Engineer: The target is a prophage protein from Escherichia. Every structure and binding effect discussed here is a computer prediction, not a measurement.

Target sequence: MTELTKEQLIEEAKLKIAIAKCHPNSEMARVEGELFKIALASLVAEPAGKLHEYKPVGYQRLVDELTMLVKQLAWQLRKAKPGCKLPDKAMDYLERNGLISVEDVLR

Starting antibody, heavy chain then light chain, each numbered sequentially from its own first residue: VH: EVQLQQSGAELVRPGALVKLSCKASGFTLKESAIHWVKQRPEQGLEWIGWINPKRGKIIYDPRFRGKASITADTSSNTAYLQLSSLTSEDAAVYYCATFIKKDSEIREYWGQGTTLTVSA VL: DIQMTQSPSSLFASLGGKVTITCKASQDIVDFIAWFQHKPGKGPRLLIHYADVLQPGIPSRFSGSGSGRDYSFSISNLEPEDIATYYCLQILRLRTFGGGTKLEIK

Co-folded model of the target and the binder:
């Protein structure tokens, strides 16, 4: 698994939001823009002090919730833009990391 | 031919520990996840968790944390479900299952089920 | 945690008839739902995946529909072999079965 820094993820989310704004006539661009806004808000709302000072109640719960969000985003994006490869890349990432199984990726 | 062969019926006492097995043939446990499912007549089906060959990832439904332990032995191609501190609530039929992608199709395979009885 | 509320818990129907079973999720599950048939002494059988995709070899008299939080499963032209318990399963976040529906034919 290749890890990206929080800063890299924030910059990528900002880029994706800007790209989505460049396609105002697309329902897909609207959906993408909203999804990346949610991701960016989550990344910037994460308090650094709490992350290293609290005892996590369950990292597994956090992973399950993030996995759910990625699946929702990927499925909606596939429906809105059938030729887009990003949903496939997202689901492949989850599968490679054991977070979903092949039956989660039908169609 | 893909098959999942489960161990035979178990009769155990309250408070004991049991380990149920699910032997795979026709594929290796390195290729697909093994799910465990509990079935009771009045409560229906409940997903317990899985063991995924990708990074050896084991995930449990929160209701089974502390009760269930899922493991696998790739040399014997067998997955295991261990249940601890048994009570009457654990008496059930337990299934293992897998999903395999062949030629862009997903096929499901289920074991025959193992009946667990808990009595004094 | 995603709960699945399946209705009804049991059904009585006539041969050749049609039945409809519903599942309501506690949140939008975006078509991440499957439907299973379970007969005593056998493992469950997958009928429908992704809300409305019929599995290979399953008769077309089985169907699924719905979106968001609300999903339906129907069997038309009921046959004696359809006597079973049916379950929905959400697969968006972990797995959660609905409570099941026992189908009886009288």
């Amino acid at each position: 698994m290749t890890e990206l820094t929080k800063e890299q993820l924030i910059e990528e989310a900002k880029l994706k939001i800007a790209i989505a704004k460049c396609h105002p006539n697309s329902e897909m661009a609207r959906v993408e823009g909203e999804l990346f806004k949610i991701a960016l808000a989550s990344l910037v709302a994460e308090p650094a002090g709490k992350l290293h000072e609290y005892k996590p109640v369950g990292y597994q719960r956090l992973v399950d919730e993030l996995t759910m969000l990625v699946k929702q985003l990927a499925w909606q994006l596939r429906k809105a833009k059938p030729g887009c490869k990003l949903p496939d890349k997202a689901m492949d990432y989850l599968e490679r990391n054991g977070l979903i199984s092949v039956e989660d990726v039908l169609r | 031919e893909v098959q999942l062969q489960q161990s035979g019926a178990e009769l155990v006492r309250p408070g004991a520990l049991v380990k149920l097995s699910c032997k795979a043939s026709g594929f290796t446990l390195k290729e697909s996840a093994i799910h465990w499912v509990k079935q009771r007549p009045e409560q229906g089906l409940e997903w317990i968790g899985w063991i995924n060959p990708k990074r050896g990832k084991i995930i449990y439904d929160p209701r089974f944390r502390g009760k269930a332990s899922i493991t696998a032995d790739t040399s014997s191609n067998t997955a295991y479900l261990q249940l601890s501190s048994l009570t009457s609530e654990d008496a059930a039929v337990y299934y293992c299952a897998t999903f395999i992608k062949k030629d862009s199709e997903i096929r499901e395979y289920w074991g025959q089920g193992t009946t667990l009885t808990v009595s004094a | 945690d995603i709960q699945m509320t399946q209705s009804p818990s049991s059904l009585f129907a006539s041969l050749g008839g049609k039945v409809t079973i519903t599942c309501k999720a506690s949140q939008d599950i975006v078509d991440f739902i499957a439907w299973f048939q379970h007969k005593p002494g056998k493992g469950p059988r997958l009928l429908i995946h992704y809300a409305d995709v019929l599995q290979p070899g399953i008769p077309s008299r089985f169907s699924g529909s719905g979106s968001g939080r609300d999903y339906s499963f129907s069997i038309s032209n009921l046959e004696p072999e359809d006597i079973a318990t049916y379950y929905c399963l959400q697969i968006l976040r972990l797995r959660t079965f609905g409570g099941g529906t026992k189908l009886e034919i009288k």

The first variant pairs heavy F99Y, in CDR-H3, with light F32D, in CDR-L1. How does it compare with the starting antibody?

Analyst: Predicted affinity falls sharply, so the starting antibody remains the working design. There, heavy F99 packs against the target's E103, while light F32 lies against the target's K71 and W75. The variant's predicted structure is too uncertain to show what replaces those contacts. One likely problem is that D32 puts a small, charged group where an aromatic ring had met W75, but the pair doesn't separate the two mutations.

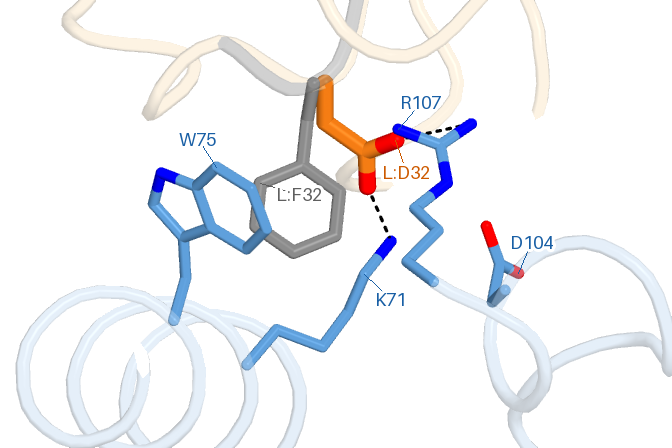
Light F32D, with the old side chain in gray, the new one in orange and the target's K71, W75, D104 and R107 in blue. The close-ups each come from a single predicted structure, whose polar contacts are dashed; some don't hold up in repeat predictions, and the text doesn't count them.

Engineer: Now two mutations in CDR-L3: light R93I and light R95L. What happens?

Analyst: This variant is predicted to bind far more weakly, and the working design stays put. Its R95 forms a salt bridge with the target's E103 and D104, although target K71, another positive charge, is also close. R93 packs on target M68 but sits near the like-charged R61. Again the new interface can't be read with confidence. Losing the positive charge that faces two acids probably hurts, though R93I may contribute.

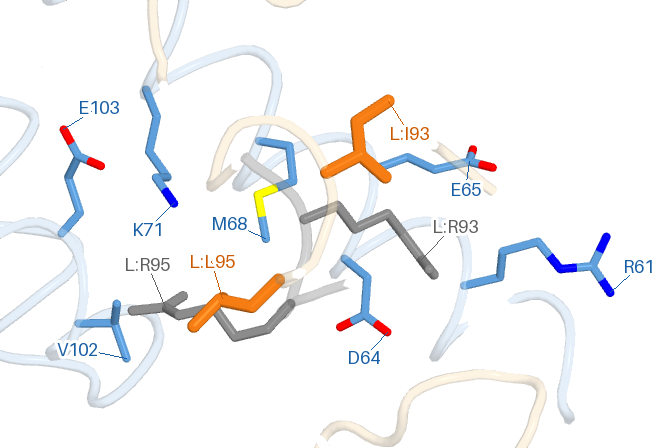
Light R93I and R95L beside the target's R61, D64, E65, M68, K71, V102 and E103.

Engineer: Next, heavy K57R in CDR-H2 with light V53R in CDR-L2?

Analyst: Predicted affinity rises, and this variant becomes the working design. Heavy K57 packed only on target G98. R57 packs on G98 and L99, and its side chain also hydrogen-bonds to the backbone of N97. Light R53 still packs on target R107, as V53 did, but now brings a like charge near it. The added hydrogen bond at heavy 57 may account for some of the gain. The share owed to light 53 is unknown.

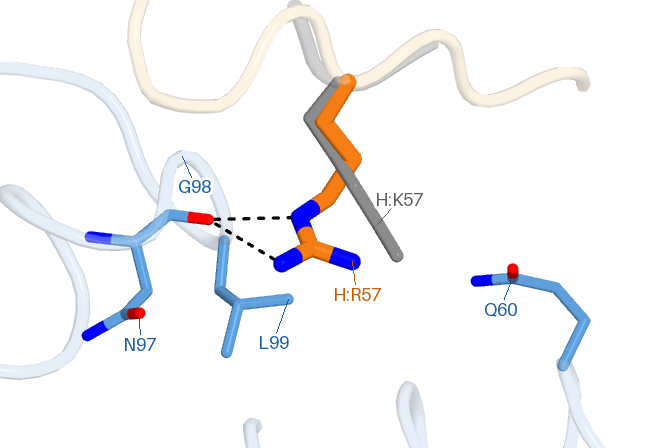
Heavy K57R beside the target's Q60, N97, G98 and L99.

Engineer: On that design, try light Y50F in CDR-L2 and light R93Y in CDR-L3.

Analyst: Predicted affinity is higher again, so both mutations are carried forward. Y50 packed on target W75 and V105 and hydrogen-bonded to the backbone of D104 and V105. F50 gives up those hydrogen bonds and packs on D104, V105 and L106. At light 93, the arginine near target R61 gives way to a tyrosine that packs on D64, E65 and M68. Elsewhere, heavy K101 now packs on target V102, while light R53 loses its contact with R107. Relief from the like charge at R61 plausibly helps, but the two mutations aren't separated.

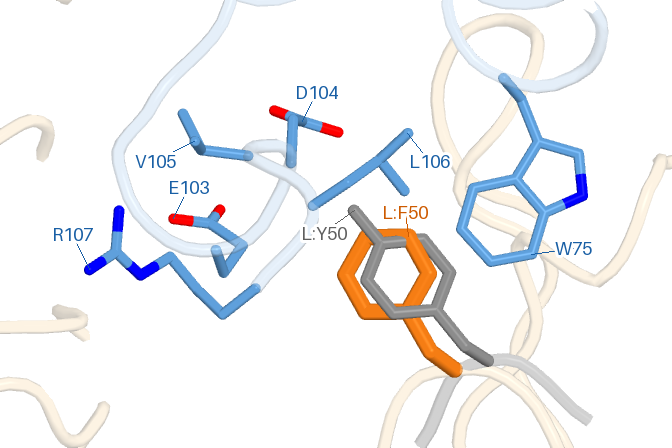
Light Y50F beside the target's W75, E103, D104, V105, L106 and R107.

Engineer: What about heavy I59S in CDR-H2 together with light L92M in CDR-L3?

Analyst: Binding is predicted to weaken, and the working design is unchanged. Heavy I59 only grazes target Q60 and D64, and S59 has no lasting contact at all. Light M92 keeps its predecessor's packing on M68 and Q72, adds K71, and retains the hydrogen bond from its own backbone to K71. The antibody also shifts on the target. These contacts don't clearly explain the loss.

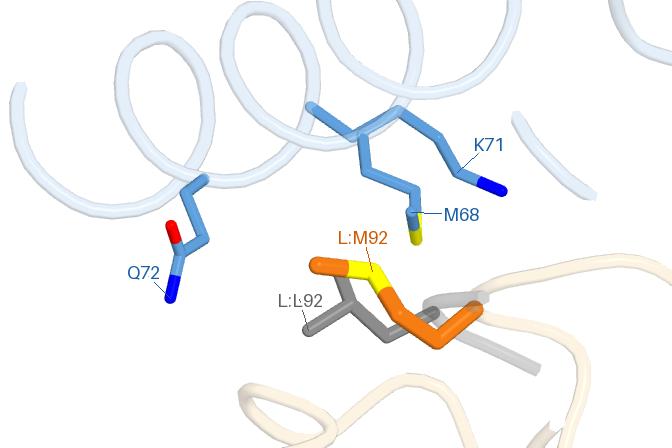
Light L92M beside the target's M68, K71 and Q72.

Engineer: And light V30P in CDR-L1 with light R53N in CDR-L2?

Analyst: Predicted affinity hardly changes, so neither mutation is kept. P30 repeats what V30 did, packing on target Q72 with a backbone hydrogen bond to W75. R53 had used its side chain to hydrogen-bond to the backbone of R107, whereas N53 packs on L106. Light D31 also gains a hydrogen bond to W75. One contact seems to have been traded for another, which would fit a level result.

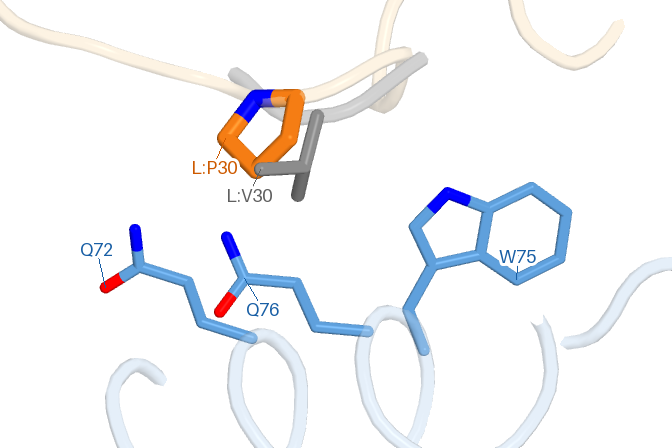
Light V30P beside the target's Q72, W75 and Q76.

Engineer: Then heavy N52P in CDR-H2 and light I91Y in CDR-L3?

Analyst: This one is predicted to bind much more weakly, and the working design stands. Heavy N52 packs on target G98 and uses its side chain to hydrogen-bond to the backbone of G98 and I100. P52 keeps only the packing. Light Y91 retains the backbone hydrogen bond to K71 and adds packing on D104. The pose moves as well: heavy R57 leaves the backbone of N97 for a salt bridge with D64, and heavy R55 no longer packs on N97. Proline's lack of a polar side chain probably matters, though Y91 can't be cleared.

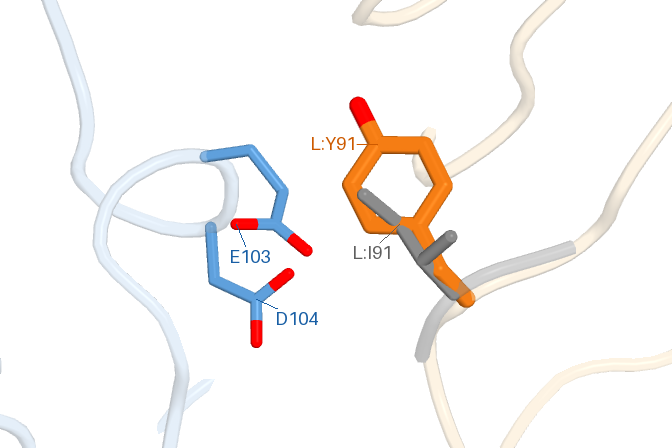
Light I91Y beside the target's E103 and D104.

Engineer: Consider two lysines: heavy I106K in CDR-H3 and light H49K in the framework.

Analyst: Predicted affinity drops by a large margin, and the working design is retained. Heavy I106 packs on target V102 and E103. K106 instead hydrogen-bonds to the backbone of V105 and R107. Light K49 keeps H49's hydrogen bond to the backbone of E103 but not its packing there, and heavy K101 loses V102. The new hydrogen bonds don't appear to repay the lost packing, perhaps because lysine is a poor match for a nonpolar spot. Which lysine costs more is unresolved.

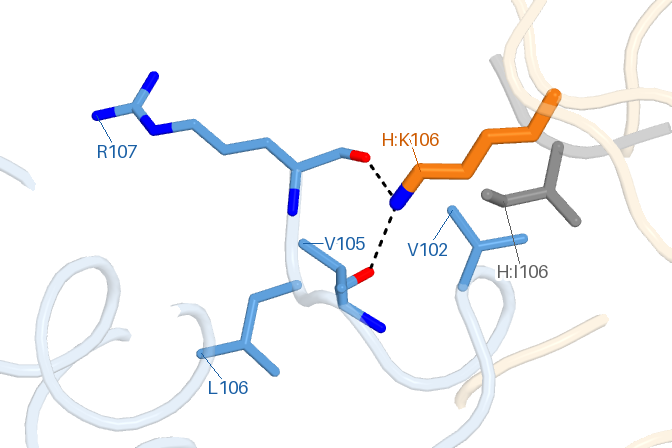
Heavy I106K near the target's V102, V105, L106 and R107, with the old binder laid onto the new pose.

Engineer: Now light V30L and light D31I, neighbors in CDR-L1?

Analyst: The pair is predicted to strengthen binding and becomes the working design. V30 packed on target Q72 and hydrogen-bonded through its backbone to W75. L30 no longer makes that hydrogen bond but packs on both residues. D31 had only light contact with W75 and K79, while I31 packs on W75. Larger nonpolar side chains beside an aromatic surface are a reasonable explanation, shared between the two mutations.

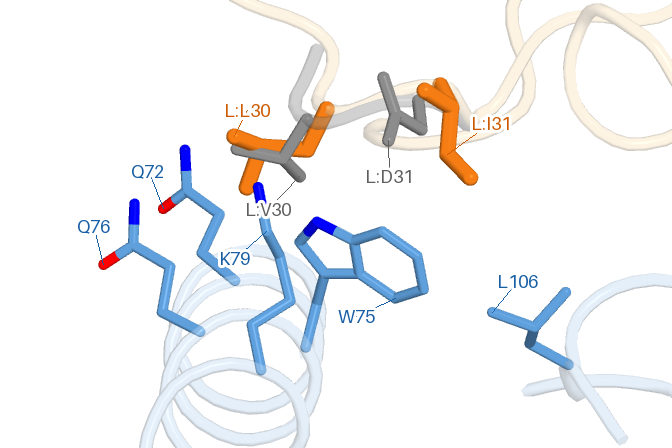
Light V30L and D31I beside the target's Q72, W75, Q76, K79 and L106.

Engineer: Back in CDR-H2, what do heavy R57K and heavy I59K do together?

Analyst: Predicted affinity stays about level, so the working design is kept. K57 still packs on target G98 and L99 but loses R57's hydrogen bond to the backbone of N97. K59 gains a salt bridge with D64, and heavy K54 gains one with E95. Light R53 no longer packs on L106. The new charge pairs may offset the lost hydrogen bond.

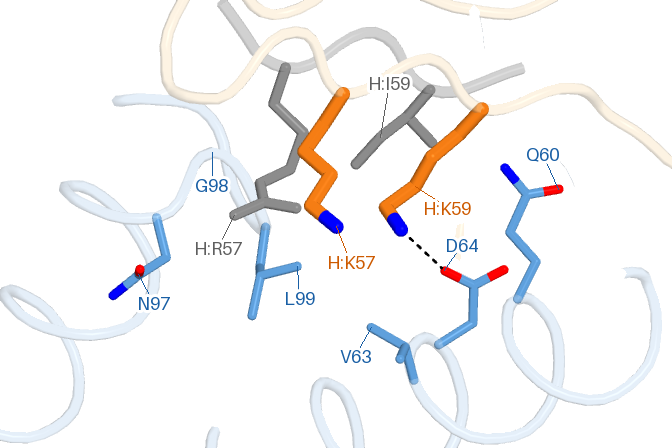
Heavy R57K and I59K beside the target's Q60, V63, D64, N97, G98 and L99.

Engineer: Heavy A33G in CDR-H1 with light R95G in CDR-L3?

Analyst: Binding is predicted to weaken greatly, leaving the working design in place. Heavy A33 barely meets target S101, and G33 doesn't meet it steadily. G95 has no side chain to replace R95's salt bridge with E103 and D104. Heavy N52 also loses its hydrogen bonds to the backbone of G98 and I100. The missing charge at light 95 is a likely cause, although A33G may play a part.

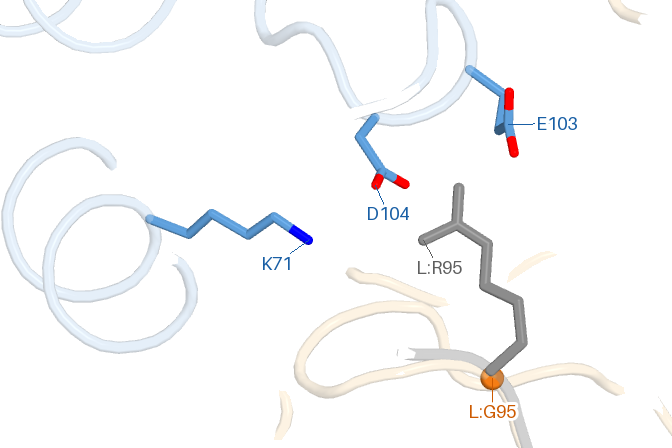
Light R95G beside the target's K71, E103 and D104.

Engineer: Heavy S104T in CDR-H3 and light R95I?

Analyst: Predicted affinity is lower, and the working design holds. Neither S104 nor T104 steadily touches the target. I95 doesn't either, so the salt bridge with E103 and D104 is gone, along with light R53's packing on L106. The contacts point to the lost charge at light 95, since isoleucine can't pair with the acids.

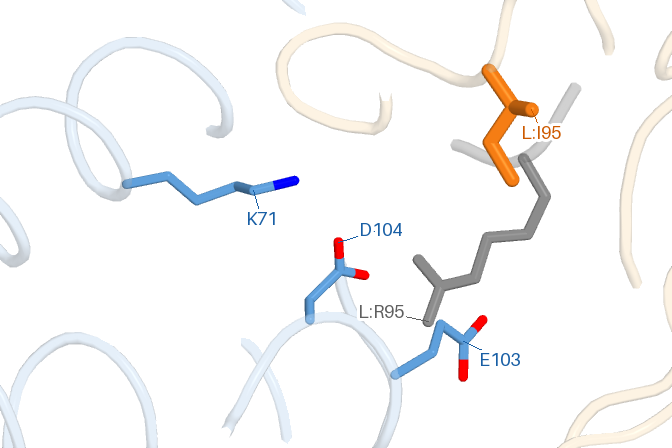
Light R95I beside the target's K71, E103 and D104.

Engineer: Heavy W50V in CDR-H2, combined with light Y93R?

Analyst: There is little predicted difference, so the working design doesn't change. Heavy W50 packs on target L99, I100 and S101, and V50 loses all of that. R93 returns close to like-charged R61 and keeps only M68 from Y93's packing on D64, E65 and M68. Light F32 gains L106 and light L92 gains K71, but these small additions don't obviously account for a level result.

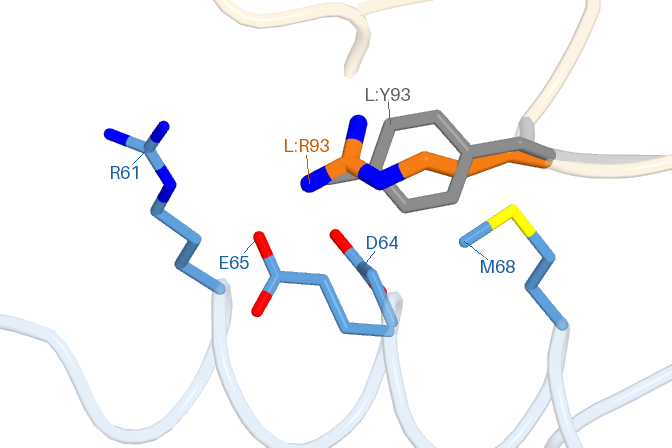
Light Y93R beside the target's R61, D64, E65 and M68.

Engineer: Light H49E in the framework and light L92P in CDR-L3?

Analyst: Predicted affinity falls steeply, and the working design remains. H49 packs on target E103 and hydrogen-bonds to its backbone. L92 packs on M68 and Q72 and makes a backbone hydrogen bond to K71. The variant's interface is too uncertain to read. An acid at light 49 would probably be repelled by E103, but L92P could be just as harmful.

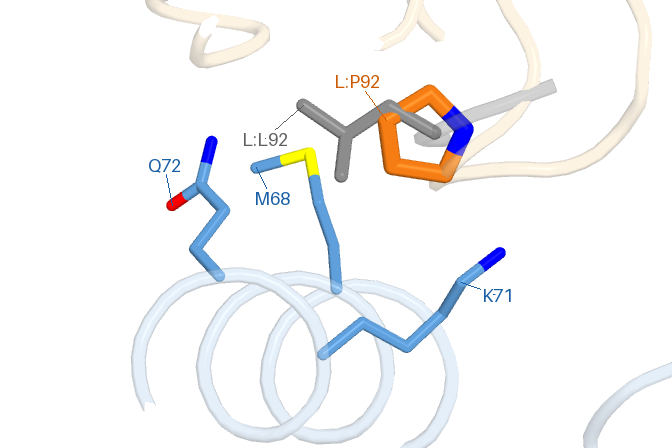
Light L92P beside the target's M68, K71 and Q72.

Engineer: Heavy S104E in CDR-H3 with light R53N in CDR-L2?

Analyst: Predicted binding is essentially unchanged, and the working design stays. Heavy 104 has no steady contact before or after. R53 packs on target L106, and N53 doesn't. That contact may contribute little.

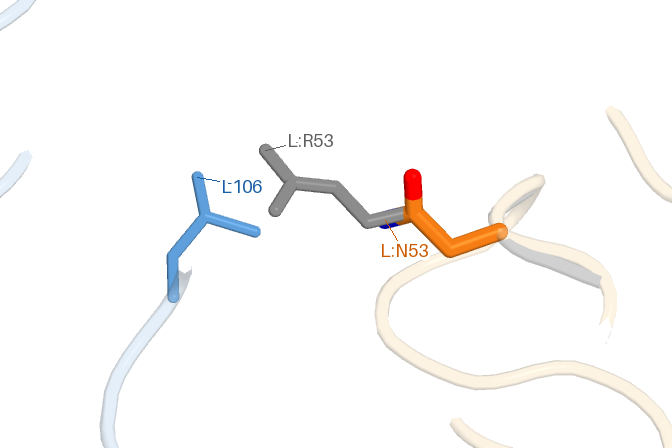
Light R53N near the target's L106, with the old binder laid onto the new pose.

Engineer: Light Q27I in CDR-L1 and light Y93H in CDR-L3?

Analyst: The prediction is again about even, so neither mutation is adopted. Residue 27 only brushes target M68 in either form. H93 keeps Y93's packing on D64, E65 and M68 and adds a hydrogen bond to the backbone of D64. Both are aromatic, which may be why they perform alike.

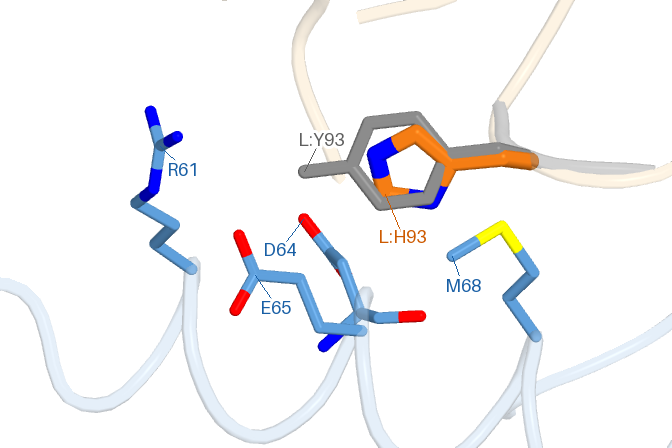
Light Y93H beside the target's R61, D64, E65 and M68.

Engineer: And light L30F in CDR-L1 with light R53K in CDR-L2?

Analyst: Predicted affinity is much the same, and the working design is kept. F30 packs on target Q72 and W75, as L30 does, and also reaches Q76. K53 has only slight contact with R107 in place of R53's packing on L106. Heavy K54 gains a salt bridge with E95, while light L92 loses Q72. Either nonpolar side chain seems to suit light 30.

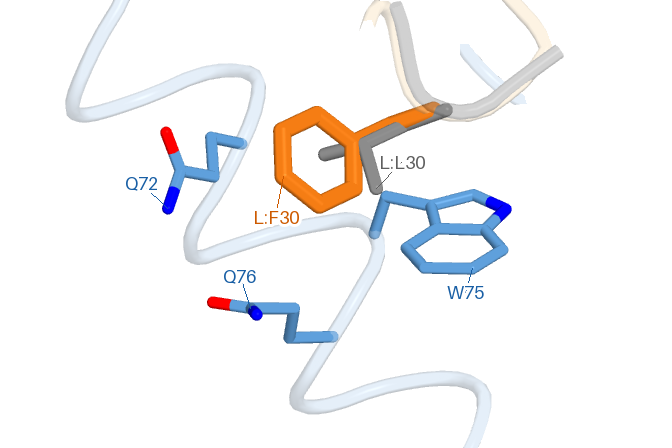
Light L30F beside the target's Q72, W75 and Q76.

Engineer: Which design is best overall?

Analyst: The one that gained light V30L/D31I. It also carries heavy K57R and light V53R/Y50F/R93Y, and its predicted affinity is far higher than the starting antibody's.

Final antibody, heavy chain then light chain: VH: EVQLQQSGAELVRPGALVKLSCKASGFTLKESAIHWVKQRPEQGLEWIGWINPKRGRIIYDPRFRGKASITADTSSNTAYLQLSSLTSEDAAVYYCATFIKKDSEIREYWGQGTTLTVSA VL: DIQMTQSPSSLFASLGGKVTITCKASQDILIFIAWFQHKPGKGPRLLIHFADRLQPGIPSRFSGSGSGRDYSFSISNLEPEDIATYYCLQILYLRTFGGGTKLEIK

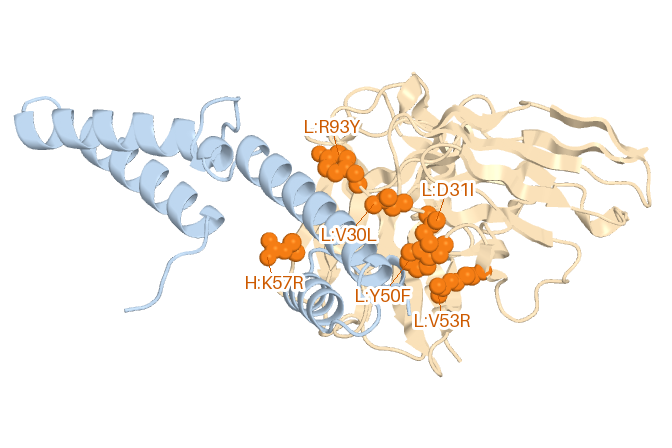
The whole final complex, with the target in pale blue, the binder in pale orange and the side chains that differ from the start as orange spheres.

Engineer: What does this target want from a binder?

Analyst: The predictions most consistently favor a positive charge at light 95, facing the target's E103 and D104. Leucine, glycine and isoleucine there all appear in weaker variants, though each came with another mutation.

Around W75, they favor nonpolar side chains at light 30 and 31 and an aromatic one at light 32, where aspartate appears in a much weaker variant. Light 50 does well as phenylalanine against D104, V105 and L106. At light 93, tyrosine and histidine look interchangeable, and arginine is tolerated in one pairing, despite R61.

On the heavy chain, keep N52, whose side chain hydrogen-bonds to the target's backbone, and a nonpolar residue at 106 against V102. Position 57 accepts arginine or, paired with I59K, lysine. W50 makes broad contact, yet the variant with valine there holds level, so its importance is unsettled.

Avoid lysine or glutamate at light 49 beside E103, and be wary of replacing light L92: methionine and proline both appear in weaker variants. These cautions rest on paired mutations, so each needs testing alone. Light 53 looks permissive, and heavy 104, which doesn't touch the target, offers little to gain.